Researcher: The target is a BppU N-terminal domain-containing protein from Clostridium.

Target sequence: MLEEYKYEIVNNNQNYNILKITITNNTVCDYVTINIYDLTDGESILVFQNQYYITPCSTKVIFFPLVINNYDDYRIIENFQVTYAAQSPCTQVSTMILYDAQLNDF

Starting nanobody sequence: QVQLQESGGGLVQAGGSLRLSCTTSGFTYPIYIVSWFRQAPGEEREFVGRILTPNDSTRYADSVKGRFTISRDNAKNTFYLQMNSLKTEDTAVYYCAAFGFREADVYWGQGTQVTVSS

In silico complex, binder last:
Amino acid sequence: MLEEYKYEIVNNNQNYNILKITITNNTVCDYVTINIYDLTDGESILVFQNQYYITPCSTKVIFFPLVINNYDDYRIIENFQVTYAAQSPCTQVSTMILYDAQLNDF
Amino acid sequence: QVQLQESGGGLVQAGGSLRLSCTTSGFTYPIYIVSWFRQAPGEEREFVGRILTPNDSTRYADSVKGRFTISRDNAKNTFYLQMNSLKTEDTAVYYCAAFGFREADVYWGQGTQVTVSS
């Protein structure tokens, strides 16, 4: 069973922040696809996509810097959308913005 | 292949100074954050400080504020931990860890021993 959820998130403090995505499933194995779209310029641009295999009673944490790095420049992602697709209704996905980009929680 | 290599550890007297280096290589995307951690025998790993690459902002654990400073040299792909006013409590294996753009994984060095004698 494929489920797709959409989150639109505003990163409005004009700082270098990190998106934390937490994936859990306490009952079954699953494949979870995470997509992140940059909406800052009024267009939806895919900036991250990956698929994760999740085992029962496990937690997968993903950290994504809310910044685009183009060789010589840095651009803050101010508006973005996270979507996920999971095959099990028991899979839980949550998001959190880590302000001030701390690594002490890794 | 991503590699982090710590160096500069050793034996130093209390009140002394030491500079650790973390040399980085093999990142597919630029490094976003570098953190220093330490672990004494029989203790859990402890956060020391971190630097963000876009603006060089730093943050430190309370136990080291005012004594330790993190900096970098992009030409050498190296991050530094300057440790001043060292105490015996600072004795530990020190690790650097790095997180790149577009990578979810944190990479760790193998550690360097710092021993502070009284």

Modeller: All structures and changes in binding here are predictions, not measurements.

Researcher: Numbering each chain sequentially, what does Pro30Gln in the binder's CDR1 do?

Modeller: Pro30 only grazes target Asn69. With glutamine, predicted binding is essentially unchanged, so the starting design stays. Gln30 hydrogen-bonds to target Asn69 and Tyr74, but these bonds may merely replace ones to water.

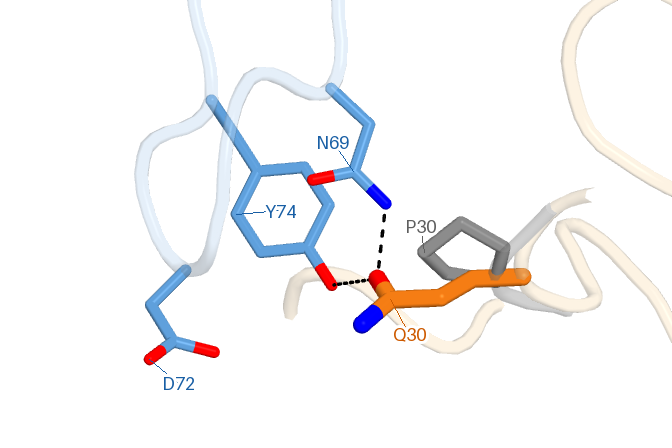
Pro30Gln is shown beside target Asn69, Asp72 and Tyr74, with the old side chain gray, the new one orange and target residues blue. In every panel, a dashed line is a polar contact in that particular model; the text counts only contacts that most of the models share.

Researcher: And Ser35Arg, also in CDR1?

Modeller: Ser35 rests against target Leu103. Predicted affinity increases greatly, making this the best design so far. Arg35 reaches target Asn104 and Phe106, hydrogen-bonding to the latter's backbone, so its length probably bridges a gap that serine cannot. Binder Phe37 also meets target Asp105, and binder Arg102 gains bonds to the target backbone.

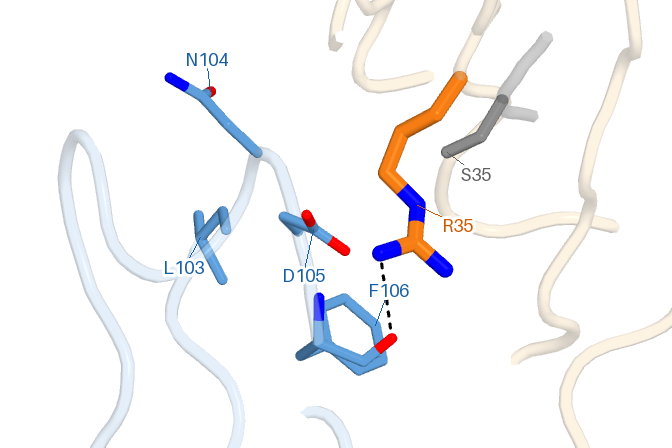
Ser35Arg is shown with target Leu103, Asn104, Asp105 and Phe106.

Researcher: What about Arg102Asn in CDR3?

Modeller: Arg102 lies against target Phe64 and bonds to the backbone of Pro65 and Val67. Predicted binding is much weaker, so arginine stays. The binder shifts, and Asn102 only brushes the target around Phe48 and Ile62, while binder Tyr32 loses its original hydrogen bonds. Asparagine seems too short to anchor the loop in the same way.

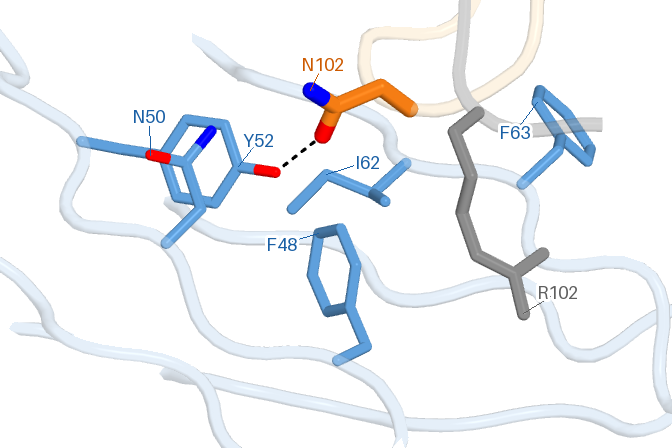
Arg102Asn is shown near target Phe48, Asn50, Tyr52, Ile62 and Phe63, with the old binder overlaid on the new pose.

Researcher: How do Arg50Leu in CDR2 and Phe99Met in CDR3 fare together?

Modeller: Arg50 touches target Leu103 and bonds to Asn104 and the Asp100 backbone. Binder Phe99 contacts target Phe63, Pro65 and Phe106. Predicted binding is improved, and both substitutions are carried forward. Leu50 keeps the Leu103 contact, Met99 adds target Ile18, and binder Arg59 engages target Asp100 and Asn104, although binder Arg102 loses its backbone bonds. Either substitution could account for the gain.

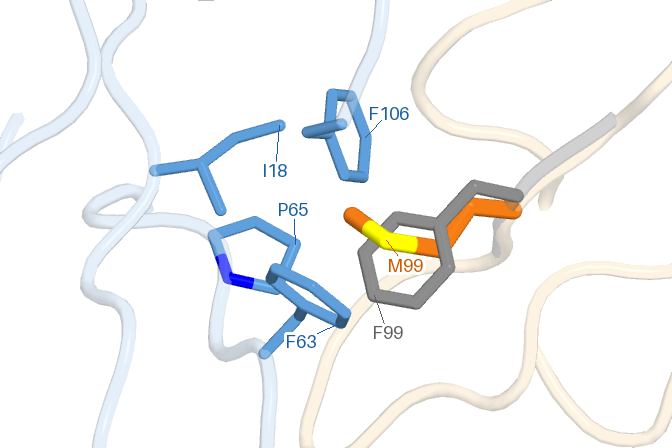
Phe99Met is shown among target Ile18, Phe63, Pro65 and Phe106.

Researcher: What if Leu50Arg reverses just one of them?

Modeller: Leu50 sits against target Leu103. The reversal is predicted to be deleterious, so leucine stays. Arg50 bonds to target Asn104, while binder Arg59 loses that bond and its packing against target Asp100. Leucine probably helps by covering a nonpolar side chain and leaving the polar partners to Arg59.

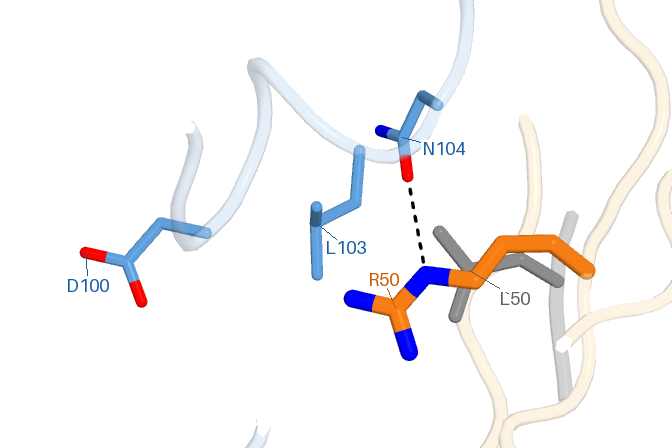
Leu50Arg is shown with target Asp100, Leu103 and Asn104.

Researcher: And Arg59Asp in CDR2?

Modeller: Arg59 lies along target Asp100, bonding to its backbone and to Asn104. Predicted affinity decreases sharply, and the variant is dropped. Asp59 makes no lasting contact with the target. It probably lacks the reach, and its negative charge may be repelled by Asp100.

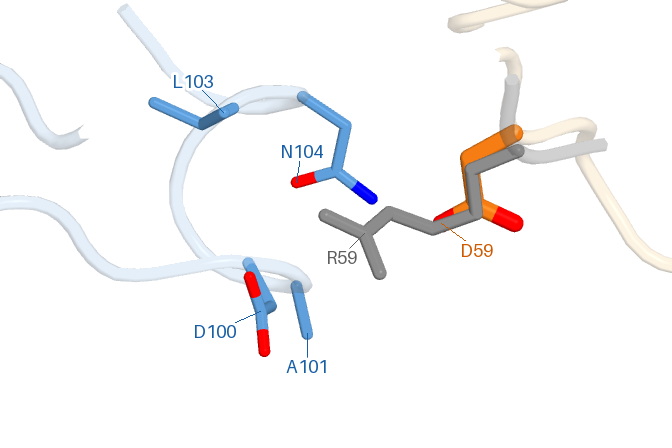
Arg59Asp is shown with target Asp100, Ala101, Leu103 and Asn104.

Researcher: What does Arg35Ser do in the present background?

Modeller: Arg35 contacts target Phe106 and bonds to its backbone. Predicted binding is reduced, so arginine is retained. Ser35 only skims target Leu103 and Phe106, and binder Phe37 and Leu50 lose their contacts with target Asp105 and Leu103, respectively. This again suggests that arginine holds the end of the target chain against the binder.

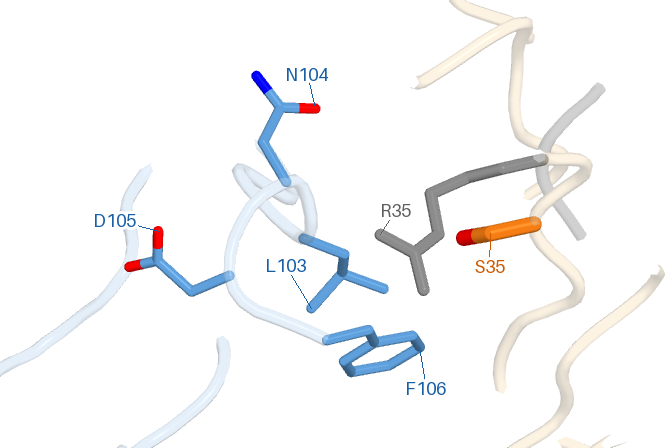
Arg35Ser is shown beside target Leu103, Asn104, Asp105 and Phe106.

Researcher: What about Met99Leu in CDR3?

Modeller: Met99 nestles among target Ile18, Phe63, Pro65 and Phe106. Predicted binding is stronger, and this becomes the best design so far. Leu99 touches the same residues, but its branched, less flexible side chain may fit this hydrophobic pocket better. Along the loop, binder Arg102 gains a bond to the target Val47 backbone, binder Asp105 a salt bridge with target Lys60, and binder Val106 a contact with target Phe63.

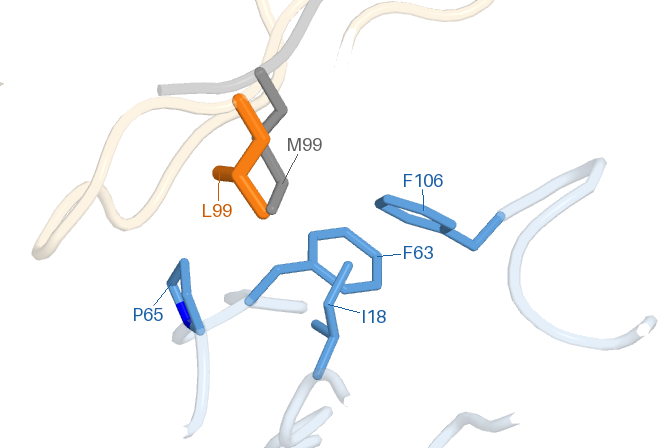
Met99Leu is shown among target Ile18, Phe63, Pro65 and Phe106.

Researcher: How does Asn55Phe in CDR2 fare?

Modeller: Asn55 leans on target Tyr16. Predicted affinity decreases, so asparagine stays. Phe55 touches the same tyrosine, while binder Arg59 loses its packing against target Asp100. The ring finds no new partner and may leave nonpolar surface exposed.

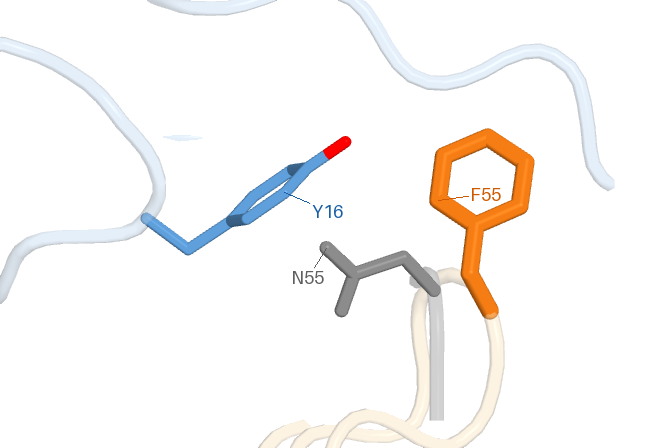
Asn55Phe is shown beside target Tyr16.

Researcher: Back in CDR1, what about Pro30Asn?

Modeller: Pro30 hardly reaches target Asn69. The substitution is predicted to be neutral and is not kept. Asn30 hydrogen-bonds to Asn69, while binder Arg102 loses its bond to target Val47. As with glutamine, a polar contact at this edge seems to add little.

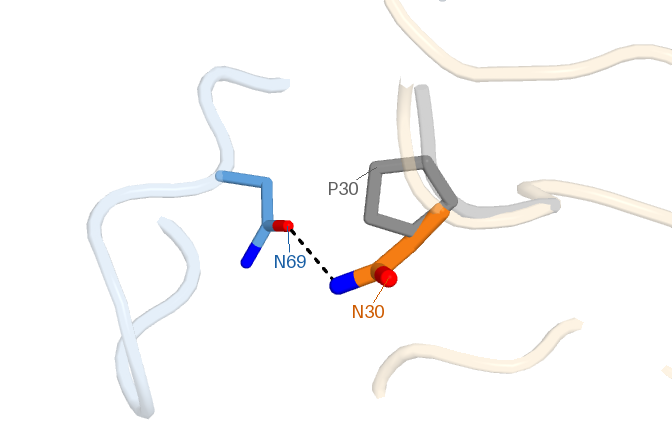
Pro30Asn is shown beside target Asn69.

Researcher: What happens when Arg35Ser is paired with Phe101Tyr in CDR3?

Modeller: Arg35 holds target Phe106, and binder Phe101 lies against target Val67, Asn69 and Tyr74. Predicted binding is greatly reduced, and neither substitution is kept. Ser35 loses the backbone bond, while Tyr101 keeps the same neighbours. Serine alone was unfavorable earlier and probably contributes, but tyrosine's share cannot be separated out.

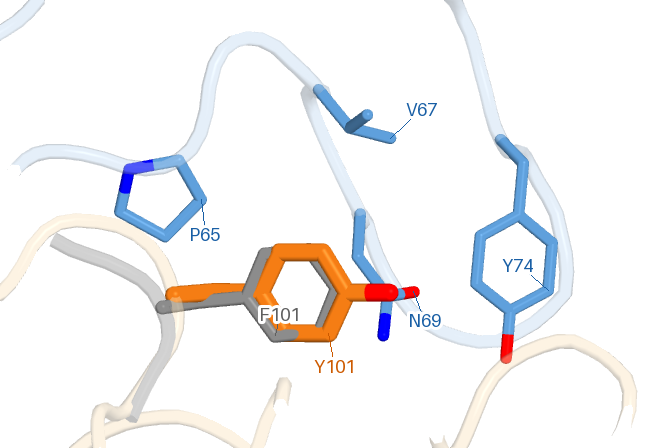
Phe101Tyr is shown with target Pro65, Val67, Asn69 and Tyr74.

Researcher: And Phe101Tyr with Pro54Ile in CDR2?

Modeller: Pro54 touches target Tyr16 and Tyr74, sharing the latter with binder Phe101. The pair is predicted to be strongly deleterious and is set aside. Ile54 keeps proline's partners, but Tyr101 loses Tyr74. The added hydroxyl may displace the ring, or removing proline may loosen CDR2.

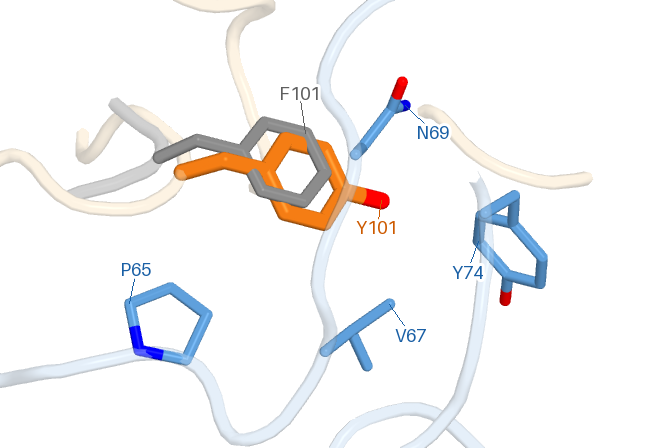
Phe101Tyr is shown near target Pro65, Val67, Asn69 and Tyr74.

Researcher: What does Tyr32His in CDR1 do?

Modeller: Tyr32 bonds to the target backbone at Tyr16 and Asn17 and contacts Tyr16, Ile18, Pro65 and Val67. Predicted binding is weaker, so tyrosine remains. His32 preserves the packing but loses the hydrogen bonds, probably because it cannot reach as far as tyrosine's hydroxyl.

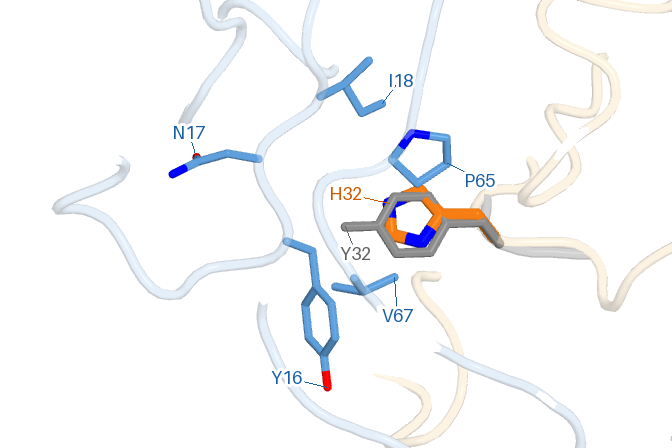
Tyr32His is shown with target Tyr16, Asn17, Ile18, Pro65 and Val67.

Researcher: What about Phe101Tyr with Asp105Glu, both in CDR3?

Modeller: Phe101 contacts target Val67, Asn69 and Tyr74, and binder Asp105 pairs with target Lys60. Predicted affinity decreases, leaving the best design so far in place. Glu105 keeps the salt bridge, while Tyr101 again loses Tyr74. That recurrence casts suspicion on tyrosine, though none of these variants isolates it.

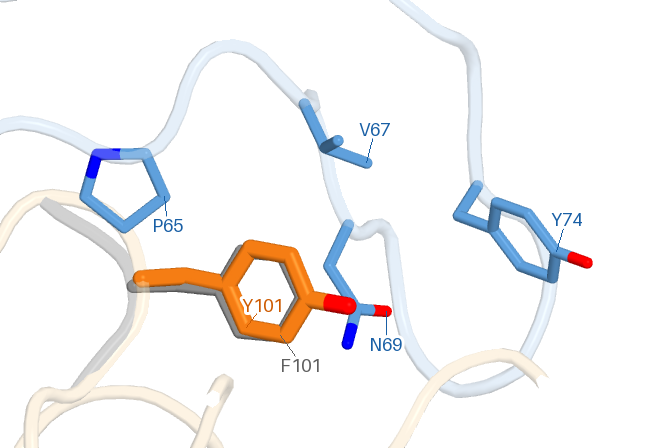
Phe101Tyr is shown beside target Pro65, Val67, Asn69 and Tyr74.

Researcher: And Val106Trp in the same loop?

Modeller: Val106 sits against target Phe63 and Phe106. Predicted binding is far weaker, so valine stays. Trp106 touches both, but binder Ile33 and Leu99 lose target Phe106, and binder Phe37 loses target Asp105. The bulky ring probably pushes the end of the target chain out of position.

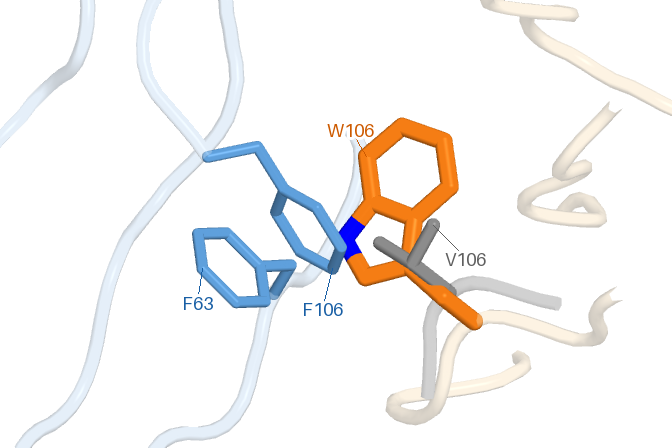
Val106Trp is shown with target Phe63 and Phe106.

Researcher: How does Ile33Val in CDR1 fare?

Modeller: Ile33 touches target Phe106. Predicted binding is reduced, and isoleucine is kept. Val33 still meets Phe106, but binder Phe37 loses target Asp105. Being a carbon shorter, valine may support this segment less snugly.

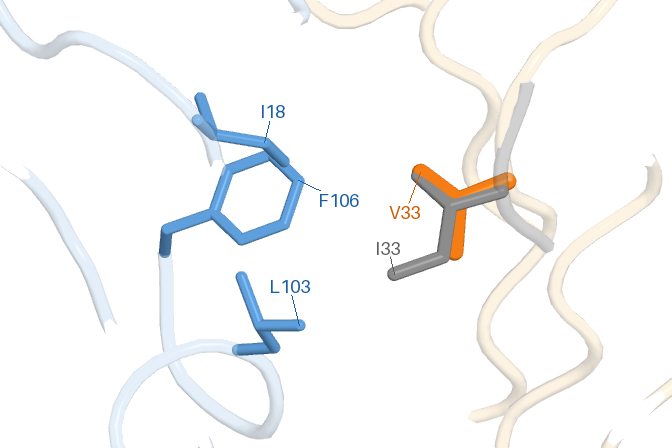
Ile33Val is shown with target Ile18, Leu103 and Phe106.

Researcher: What about Leu52Asn in CDR2?

Modeller: Leu52 rests on target Tyr16. Predicted affinity decreases steeply, so leucine stays. Asn52 still touches Tyr16, but binder Tyr32 loses its bond to target Asn17, and binder Phe37 loses target Asp105. A polar amide is probably a poorer cover for the aromatic ring.

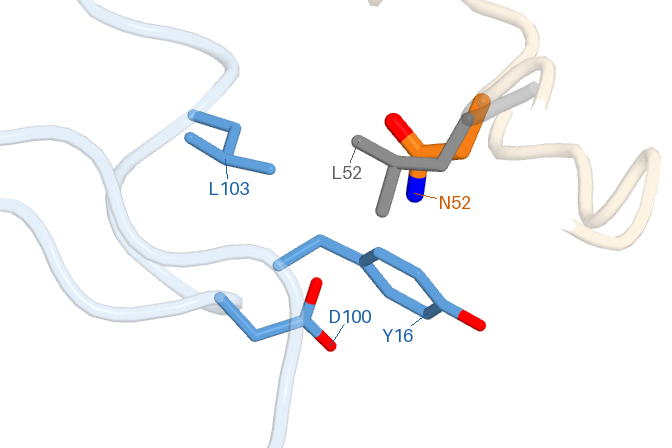
Leu52Asn is shown with target Tyr16, Asp100 and Leu103.

Researcher: And Thr53Phe in CDR2 with Ala104Leu in CDR3?

Modeller: Thr53 just brushes target Tyr74. Binder Ala104 contacts target Phe48 and Ile62 and forms a backbone-to-backbone hydrogen bond with Phe63. Predicted binding is about unchanged, and neither substitution is adopted. Phe53 has no stable contact, while Leu104 keeps alanine's interactions and adds packing against target Phe63 and Phe64. The contacts do not explain why this brings no gain.

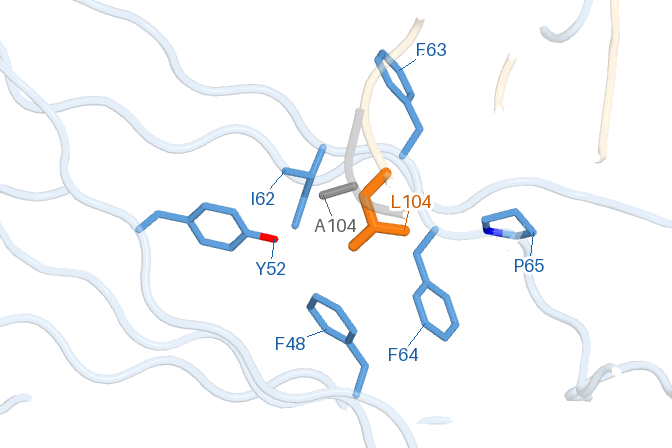
Ala104Leu is shown with target Phe48, Tyr52, Ile62, Phe63, Phe64 and Pro65.

Researcher: Which design is best overall?

Modeller: The one carrying Ser35Arg, Arg50Leu and Phe99Leu. Its predicted binding is much stronger than the starting design's, and its interface is modelled with confidence.

Its sequence is: QVQLQESGGGLVQAGGSLRLSCTTSGFTYPIYIVRWFRQAPGEEREFVGLILTPNDSTRYADSVKGRFTISRDNAKNTFYLQMNSLKTEDTAVYYCAALGFREADVYWGQGTQVTVSS

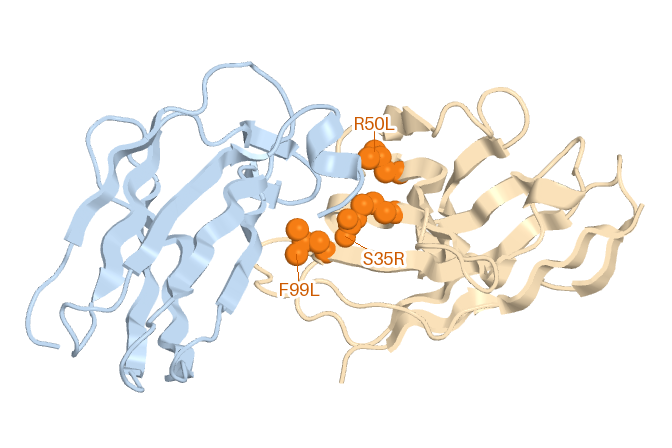
The final complex is shown with the target pale blue, the binder pale orange and side chains that differ from the start as orange spheres.

Researcher: What does this target want from a binder?

Modeller: The predictions favor closely fitted nonpolar side chains, together with long ones that reach the target backbone. At the end of the target chain, they favor binder Arg35 and Ile33 against Phe106, Leu50 against Leu103, and Arg59 bonding to Asp100 and Asn104. The target pocket of Ile18, Phe63, Pro65 and Phe106 suits leucine at binder position 99, with a compact Val106 alongside.

Around target Tyr16, they favor binder Tyr32 for its hydrogen bonds and a hydrophobic Leu52. Along the target's strands, they favor a long Arg102 in the binder. Keeping binder Phe101 and Pro54 also looks prudent, though that evidence comes only from paired substitutions.

They argue against shortening the binder's residues 32, 33, 35 or 102, and against arginine at 50, asparagine at 52, phenylalanine at 55, aspartate at 59 or tryptophan at 106. Extra hydrogen bonds from position 30 bring no predicted benefit.